User: The target is the Protein bdm homolog from Escherichia coli O157:H7, with this sequence: MFTYYQAENSTAEPALVNAIEQGLRAEHGVVTEDDILMELTKWVEASDNDILSDIYQQTINYVVSGQHPTL

The starting binder is an antibody Fv: VH: QVQLQQSGPRLVRPSQTLSLTCAISGDSVTKSGVQWSWIRQSPSRGLEWLGRTQYKSRWYNKYAVSVESRITVNPDTSRNQFTLQLNSVTPEDTALYYCARLVIPYRNDNDENYWGQGTLVTVSS VL: QSALTQPASVSGSPGQSITISCTGTSSKKILPIFVHWYQQHPDKAPKVLLYEVSKRASGVSSRFSGSKSGNTASLTISGLQAEDQADYHCQSLDANLHTVFGGGTKLTVL

Predicted starting complex, target first:
């Protein structure tokens, strides 16, 4: 689901969280907010692509701020 | 086994630059997934993270907001070390300084955090 | 002021259990899943006890356990021993992935 685009934090974050959740659910069955934050942090720390790293960082901020619907 | 050996002056005058070196053995400063950090400890502030450098195809640095205008952390690949430079020091920068190898998040069970021995730096005229 | 709040001191007798808390402040968001606990004896560098809330570092006794609830992480030491007398520090990451530490807790074993 897309909302209007403004900077990096308006449309990519929900889609990325949903994708991570789907992947983790397929692998582990149960997914928590902590699992999602762990994956995002690993992705930031592994990335050498500034655009992707920035998207991952903004997605962490999105999750931590409580903007994502309850998992 | 990873070891971090610190060196540098123990007395620095106010307004000067504090410079410390952390030499690494048993690992490379370019090791993937590792953050090479400086942390200091004082009775009044406890442990305080100052900043880090990390290699991911190129060098990435992050600094604590409290010191970001005065700090530089520099890697040195040829000597397998990293340095702290803290400019314009005051007596409030007096502390026990540590370098550390931090792996956050952990890559595997063998990637533990390692700390240098500590260097007590006094900032005084 | 520390981004993570710990009690300044805790005490217990040999054989008892104690718990040390580590709570993020409302003004600085932290990632509780990255809480690490360090033990520091006098004149020594901190040594990691627990990482990622509850995972014990190599060689650490099962008397040390960790948990979290909401914005608070806890270190529990069961069966207190004299050697447990030390300073204990919590560490985490804030939302910008900066490392943050608690103010430290001095544990006294009576």
């Amino acid at each position: 689901m897309f909302t209007y685009y403004q900077a990096e934090n308006s449309t990519a974050e929900p889609a990325l969280v949903n994708a991570i959740e789907q992947g983790l659910r397929a692998e582990h069955g149960v997914v928590t907010e902590d699992d999602i934050l762990m994956e995002l942090t690993k992705w930031v720390e592994a990335s050498d692509n500034d655009i992707l790293s920035d998207i991952y960082q903004q997605t962490i901020n999105y999750v931590v701020s409580g903007q994502h619907p309850t998992l | 086994q990873v070891q971090l050996q610190q060196s540098g002056p123990r007395l620095v005058r106010p307004s000067q630059t504090l410079s410390l070196t952390c030499a690494i053995s048993g690992d490379s400063v370019t090791k993937s997934g590792v953050q090479w950090s400086w942390i200091r400890q004082s009775p009044s502030r406890g442990l305080e993270w100052l900043g880090r450098t990390q290699y991911k195809s190129r060098w990435y640095n992050k600094y604590a907001v409290s010191v970001e205008s005065r700090i530089t952390v520099n890697p040195d690949t040829s000597r397998n070390q990293f340095t702290l430079q803290l400019n314009s020091v005051t007596p409030e920068d007096t502390a026990l300084y540590y370098c550390a190898r931090l792996v956050i998040p952990y890559r595997n069970d063998n990637d533990e955090n390692y700390w240098g021995q500590g260097t007590l730096v006094t900032v005084s005229s | 002021q520390s981004a993570l709040t710990q009690p300044a001191s805790v005490s217990g007798s040999p054989g008892q259990s104690i718990t040390i808390s580590c709570t993020g402040t409302s003004s600085k968001k932290i990632l509780p899943i990255f809480v690490h606990w360090y033990q520091q004896h006098p004149d020594k560098a901190p040594k990691v006890l627990l990482y990622e809330v509850s995972k014990r570092a190599s060689g650490v006794s099962s008397r040390f356990s960790g948990s979290k609830s909401g914005n608070t992480a806890s270190l529990t030491i069961s069966g207190l021993q004299a050697e447990d007398q030390a300073d204990y520090h919590c560490q985490s990451l804030d939302a910008n992935l900066h490392t943050v530490f608690g103010g430290g807790t001095k544990l006294t074993v009576l």

What is the site like?

Advisor: It is mostly helical and acidic. The target's E33, D34, E45, D48 and D50 supply negative charge, while L37, M38, V44, I60 and V64 offer nonpolar surface. All structures and binding effects here are computed, and none is measured. Binder residues carry VH or VL, and unprefixed residues belong to the target. Numbering runs sequentially along each chain rather than following an antibody scheme.

User: VH K56 in CDR-H2 hydrogen-bonds to the backbone of V44 and S47. What does K to E at position 56 do?

Advisor: Predicted binding is essentially unchanged, so the starting design remains the current lead. The mutant docks differently, with VH E56 hydrogen-bonding to N61 and resting against Q67. Because the pose shifts, this says little about whether glutamate suits the original location.

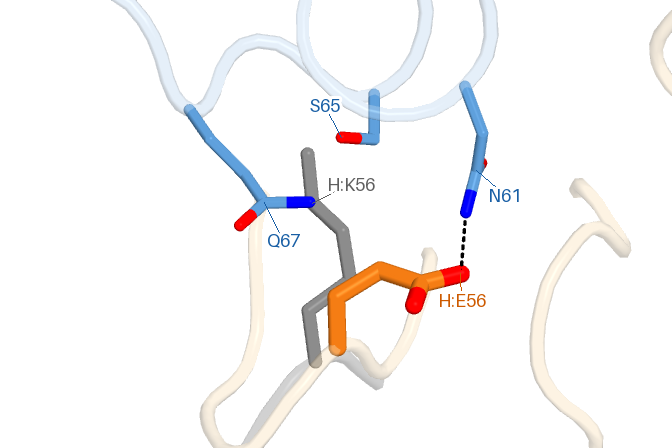
VH K to E at position 56, with the old binder laid onto the new pose, shows the old side chain in gray, the new in orange, and target N61, S65 and Q67 in blue. Throughout, dashed lines are the polar contacts of just the one model drawn; some don't hold up in repeat predictions, and the text doesn't count them.

User: VH Q35 in CDR-H1 hydrogen-bonds to E45. What about Q to Y at position 35?

Advisor: The edit is predicted to improve binding, and this mutant becomes the current lead. VH Y35 keeps the hydrogen bond and also packs against E45. VH R52 loses its salt bridge to E45, while VL N96 gains a hydrogen bond to N61. The likely advantage is that tyrosine offers both a polar tip and a broad packing surface.

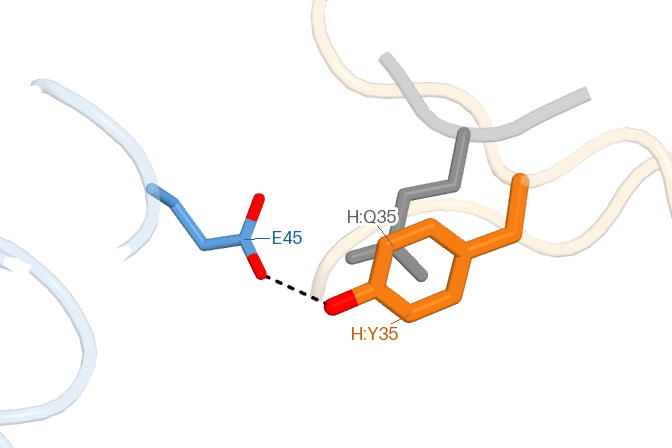
VH Q to Y at position 35 is shown with target E45.

User: One mutant combines VH V to I at position 29, Y to Q at position 35 and Y to P at position 106 with VL I to P at position 33. Beforehand, VH V29 has no stable contact, VH Y35 holds E45, VH Y106 lies against K42 and E45, and VL I33 covers D34, L37 and M38. How does it fare?

Advisor: Predicted binding stays about level, and the edits are not kept. VH Q35 still bonds to E45, VH P106 retains only K42, VL P33 loses L37, and VH I29 makes no lasting contact. New E45 interactions from VH R52, VH Q54 and VH K56 may offset the lost packing.

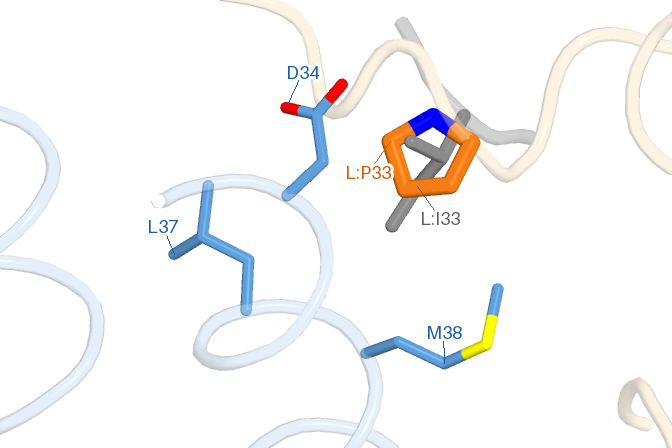
VL I to P at position 33 is shown with target D34, L37 and M38.

User: VH R58 in CDR-H2 forms a salt bridge with D50. What follows from R to Y at position 58?

Advisor: The modelled interface deteriorates slightly, so the arginine stays. VH Y58 only grazes D48 and D50, and VH Y60 loses its bond to the D48 backbone. A neutral ring is probably a poorer partner for this acidic patch.

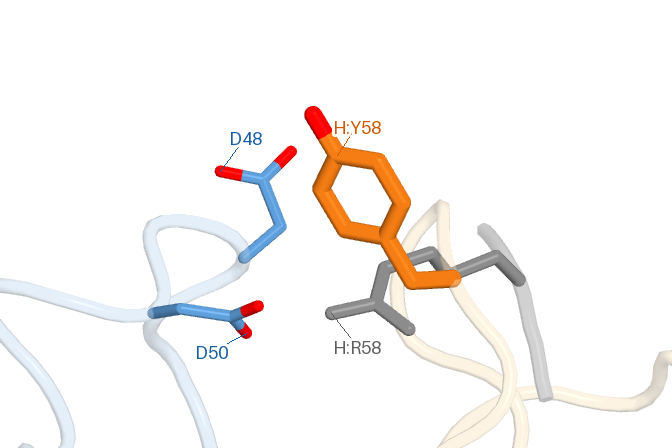
VH R to Y at position 58 appears beside target D48 and D50.

User: In CDR-L3, VL N96 hydrogen-bonds to N61. And N to T at position 96?

Advisor: Predicted binding is slightly reduced, and the current lead stands. VL T96 merely brushes Q57, and neighbouring VL A95 loses its backbone bond to Q57. The shorter, branched threonine may be unable to reach N61.

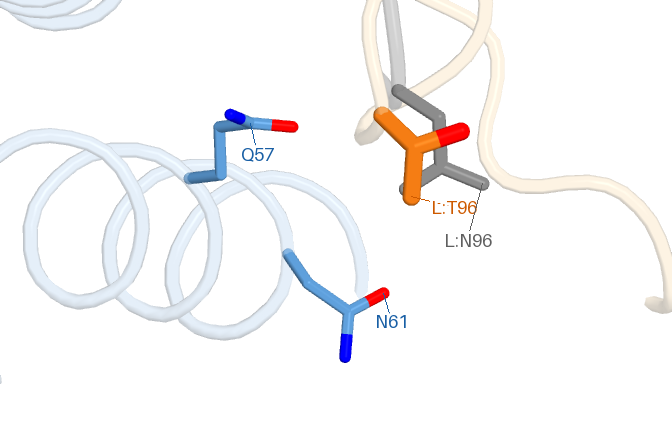
VL N to T at position 96 is shown with target Q57 and N61.

User: VL I33 in CDR-L1 sits against D34, L37 and M38. What happens with I to F at position 33?

Advisor: The modelled interface improves slightly, making this mutant the current lead. VL F33 touches the same residues. Its larger ring may cover the nonpolar patch more fully, though the contacts alone do not explain the gain.

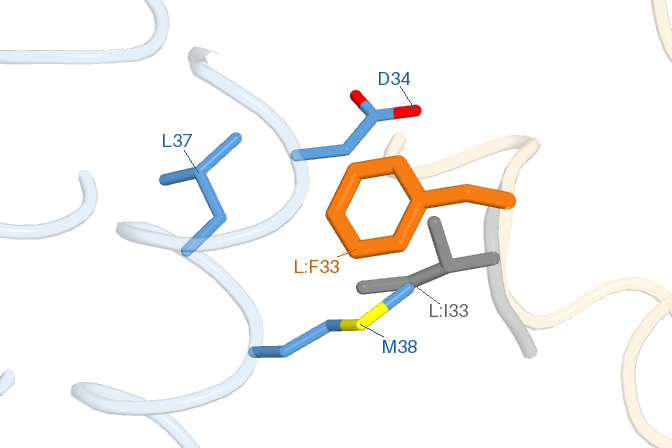
VL I to F at position 33 appears with target D34, L37 and M38.

User: VH Y35 both bonds to and packs against E45. What does Y to Q at position 35 do alone?

Advisor: It is predicted to impair binding, so tyrosine is retained. VH Q35 keeps the hydrogen bond without the packing, and the returning VH R52 salt bridge does not make up the difference. This supports a role for the ring and suggests that accompanying edits masked its loss in the earlier combination.

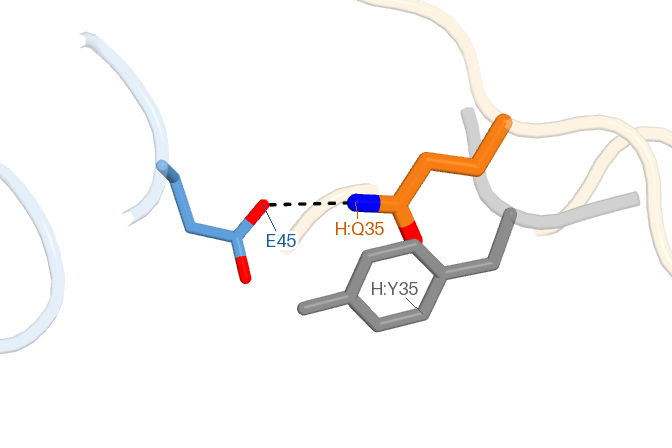
VH Y to Q at position 35 is shown with target E45.

User: Consider VH N to S at position 108 and E to F at position 112, with VL I to G at position 30 and F to L at position 34. Of these, only VL F34 has steady contacts, with M38 and T41. What is the result?

Advisor: Predicted binding is reduced, and the mutant is dropped. VL L34 keeps both contacts, VL G30 skims V64, and neither edited VH residue engages the target. Nearby, VL K29 loses V64, and VL F33 loses D34 and M38. CDR-L1 may be seated less well, but no single edit can be blamed.

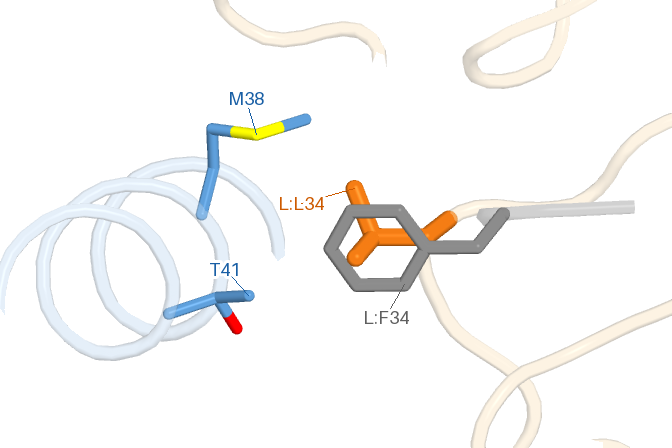
VL F to L at position 34 appears with target M38 and T41.

User: What about VH Y to R at position 35 and Q to N at position 54, plus VL L to W at position 31 and N to T at position 96? Both original VH residues bond to E45, VL L31 lightly touches L37 and V64, and VL N96 bonds to N61.

Advisor: The modelled interface deteriorates sharply, leaving the current lead in place. No reliable docking arrangement emerges, so new contacts cannot be described. Disturbing two E45 partners together is a plausible but unisolated cause.

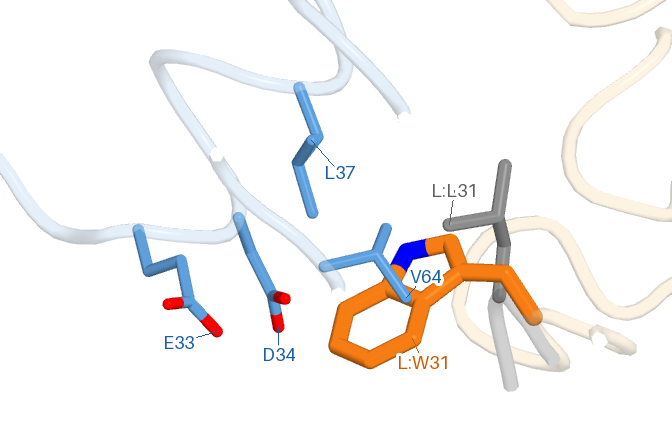
VL L to W at position 31 is shown with target E33, D34, L37 and V64.

User: VH S57 in CDR-H2 hydrogen-bonds to D48 and rests against it. How does S to N at position 57 compare?

Advisor: There is little change in predicted binding, and serine stays. VH N57 still packs against D48 and bonds to its backbone, while VH R107 gains a bond to the E45 backbone. Either small polar side chain seems adequate here.

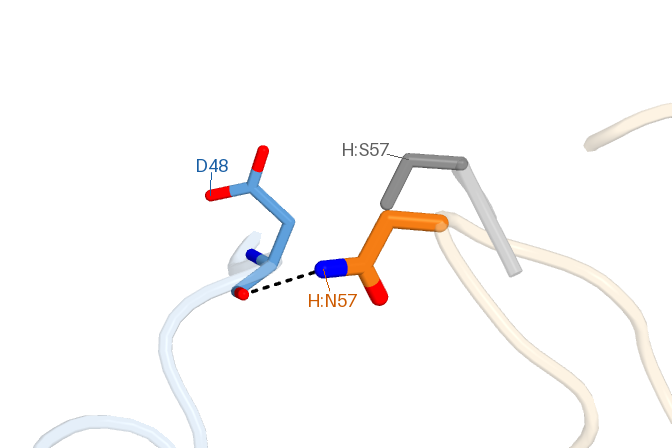
VH S to N at position 57 appears beside target D48.

User: Take VH K to Y at position 56 and Y to V at position 106, with VL L to Y at position 31 and F to V at position 33. In the current lead, VH K56 bonds to the V44 and S47 backbone, VH Y106 meets M38 and K42, VL L31 grazes L37 and V64, and VL F33 covers D34, L37 and M38. What happens?

Advisor: Predicted binding is greatly reduced, and nothing carries forward. The mutant's placement is too uncertain to assign contacts. Altering three contacting loops at once may remove too much support.

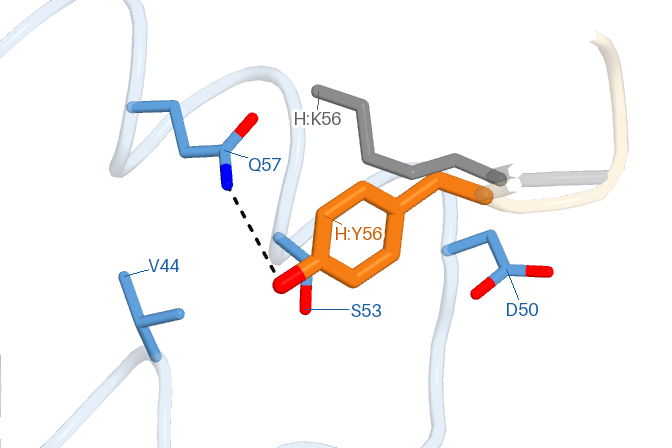
VH K to Y at position 56 is shown with target V44, D50, S53 and Q57, with the old binder laid onto the new pose.

User: VH Y106 in CDR-H3 lies against M38 and K42. What about Y to G at position 106 alone?

Advisor: This edit is predicted to impair binding and is not kept. VH G106 scarcely reaches either residue, and the bond from VL N96 to N61 disappears. Lost packing may contribute, as may glycine's flexibility, since a rigid proline here is tolerated in an earlier combination.

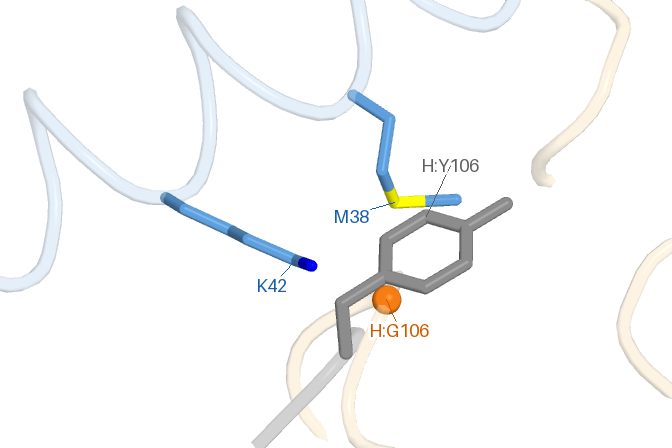
VH Y to G at position 106 appears with target M38 and K42.

User: Another mutant has VH I to R at position 104 and Y to V at position 106, plus VL K to G at position 29 and N to S at position 96. Beforehand, VH I104 touches E45, VH Y106 touches M38 and K42, VL K29 leans on V64, and VL N96 bonds to N61. How does it do?

Advisor: The modelled interface deteriorates, so the current lead holds. VH R104 packs against E45 without a salt bridge, VH V106 keeps only K42, and VL G29 and VL S96 just brush V64 and Q57, respectively. Several small losses probably add up.

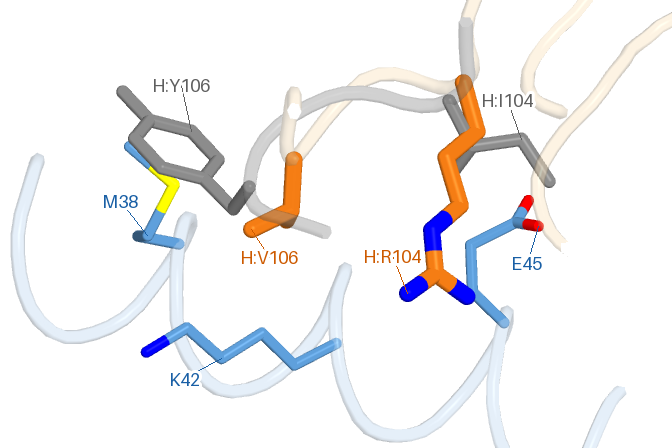
VH Y to V at position 106 and I to R at position 104 are shown with target M38, K42 and E45.

User: What of VH Q to H at position 54 with VL L to W at position 31, F to N at position 33 and L to H at position 97? VH Q54 bonds to E45, VL L31 grazes L37 and V64, VL F33 covers D34, L37 and M38, and VL L97 meets T41 and V44.

Advisor: Predicted binding is roughly unchanged, and the mutant is set aside. VL W31 packs against L37, I60 and V64 and bonds to T41, while VL H97 keeps V44 and bonds to E45. However, VH H54 hardly reaches E45, VL N33 retains only M38, and VL K68 loses its salt bridge to D34. Gains and losses appear to cancel.

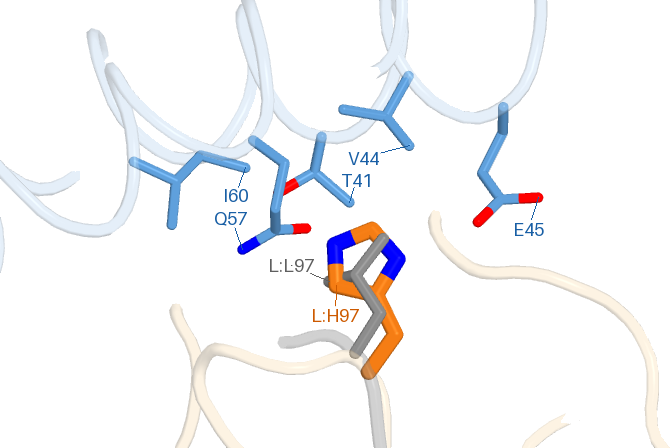
VL L to H at position 97 appears with target T41, V44, E45, Q57 and I60.

User: Suppose VH takes Q to R at position 54, Y to R at position 60 and V to I at position 103, and VL takes P to M at position 32. VH Q54 bonds to E45, VH Y60 bonds to D50 and the D48 backbone, and the other two lack stable contacts. What is predicted?

Advisor: The modelled interface improves, and this mutant becomes the current lead. VH R54 forms a salt bridge with E45, packs against it and bonds to its backbone. VH R60 forms a salt bridge with D50, keeps the D48 backbone bond and adds packing there. VH K56 trades its hydrogen bonds for packing, VL N96 loses its N61 bond, and VH I103 and VL M32 make no steady contact. Charge complementarity is the likely benefit, although no edit is isolated.

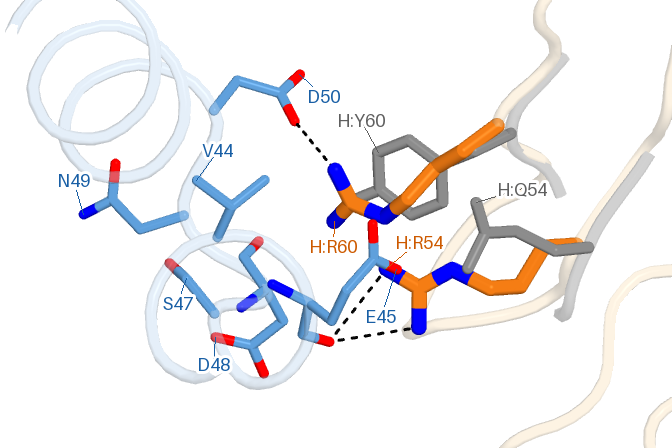
VH Y to R at position 60 and Q to R at position 54 are shown with target V44, E45, S47, D48, N49 and D50.

User: VL A95 in CDR-L3 bonds to Q57 through its own backbone. What does A to K at position 95 do?

Advisor: Predicted binding remains much the same, so alanine stays. VL K95 preserves that bond and adds contact with V64. A backbone interaction plausibly depends little on which of these side chains is present.

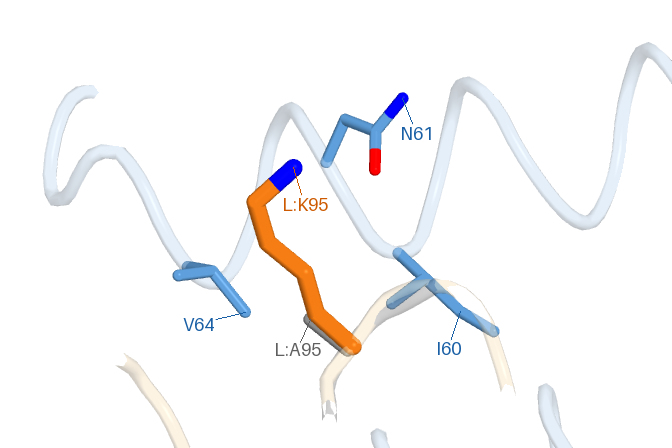
VL A to K at position 95 appears with target I60, N61 and V64.

User: VH Y106 now only skims K42, E45 and A46. What about Y to D at position 106?

Advisor: The edit leaves predicted binding about unchanged and is not adopted. VH D106 grazes K42 without forming a salt bridge. With the ring already contributing little contact in the current lead, there is probably little to lose.

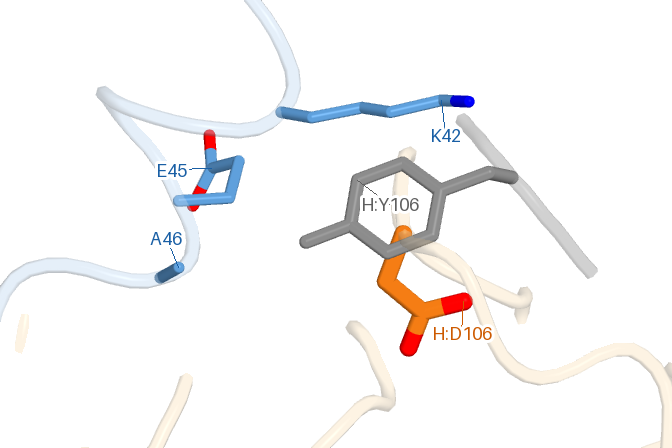
VH Y to D at position 106 is shown with target K42, E45 and A46.

User: Which design is best overall?

Advisor: It is the current lead: VH: QVQLQQSGPRLVRPSQTLSLTCAISGDSVTKSGVYWSWIRQSPSRGLEWLGRTRYKSRWRNKYAVSVESRITVNPDTSRNQFTLQLNSVTPEDTALYYCARLIIPYRNDNDENYWGQGTLVTVSS VL: QSALTQPASVSGSPGQSITISCTGTSSKKILMFFVHWYQQHPDKAPKVLLYEVSKRASGVSSRFSGSKSGNTASLTISGLQAEDQADYHCQSLDANLHTVFGGGTKLTVL

It carries VH Y35, VH R54, VH R60, VH I103, VL M32 and VL F33. Predicted binding is greatly improved over the start, with moderate confidence in the modelled interface.

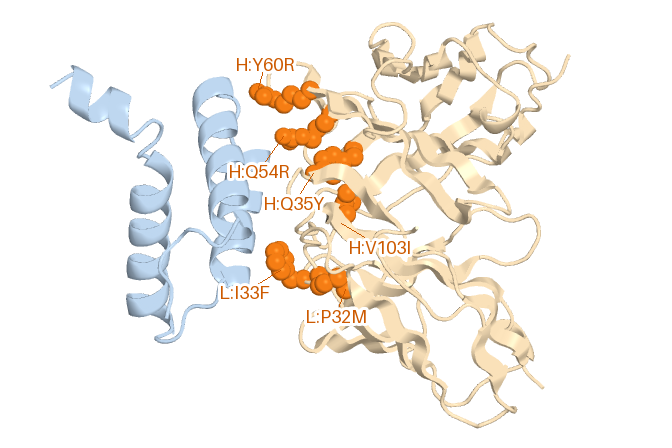
The whole final complex shows the target in pale blue and the binder in pale orange, with side chains that differ from the start as orange spheres.

User: What does this target want from a binder?

Advisor: The predictions favor positive charge in CDR-H2 facing E45, D48 and D50, with arginine at VH positions 54, 58 and 60, though 54 and 60 are supported only as part of a combination. They also favor tyrosine at VH position 35 to bond to and pack against E45, while serine or asparagine serves at VH position 57.

On the VL side, phenylalanine at position 33 has a slight edge over isoleucine against L37 and M38. VL L31 and VL L97 add nonpolar packing, VL K29 and VL K68 pair with the acidic E33 and D34 patch, and the backbone at VL position 95 holds Q57.

The predictions argue against glutamine at VH position 35 and glycine at VH position 106, and mildly against tyrosine at VH position 58 and threonine at VL position 96. The largest predicted losses come from replacing several contacting residues across both chains at once.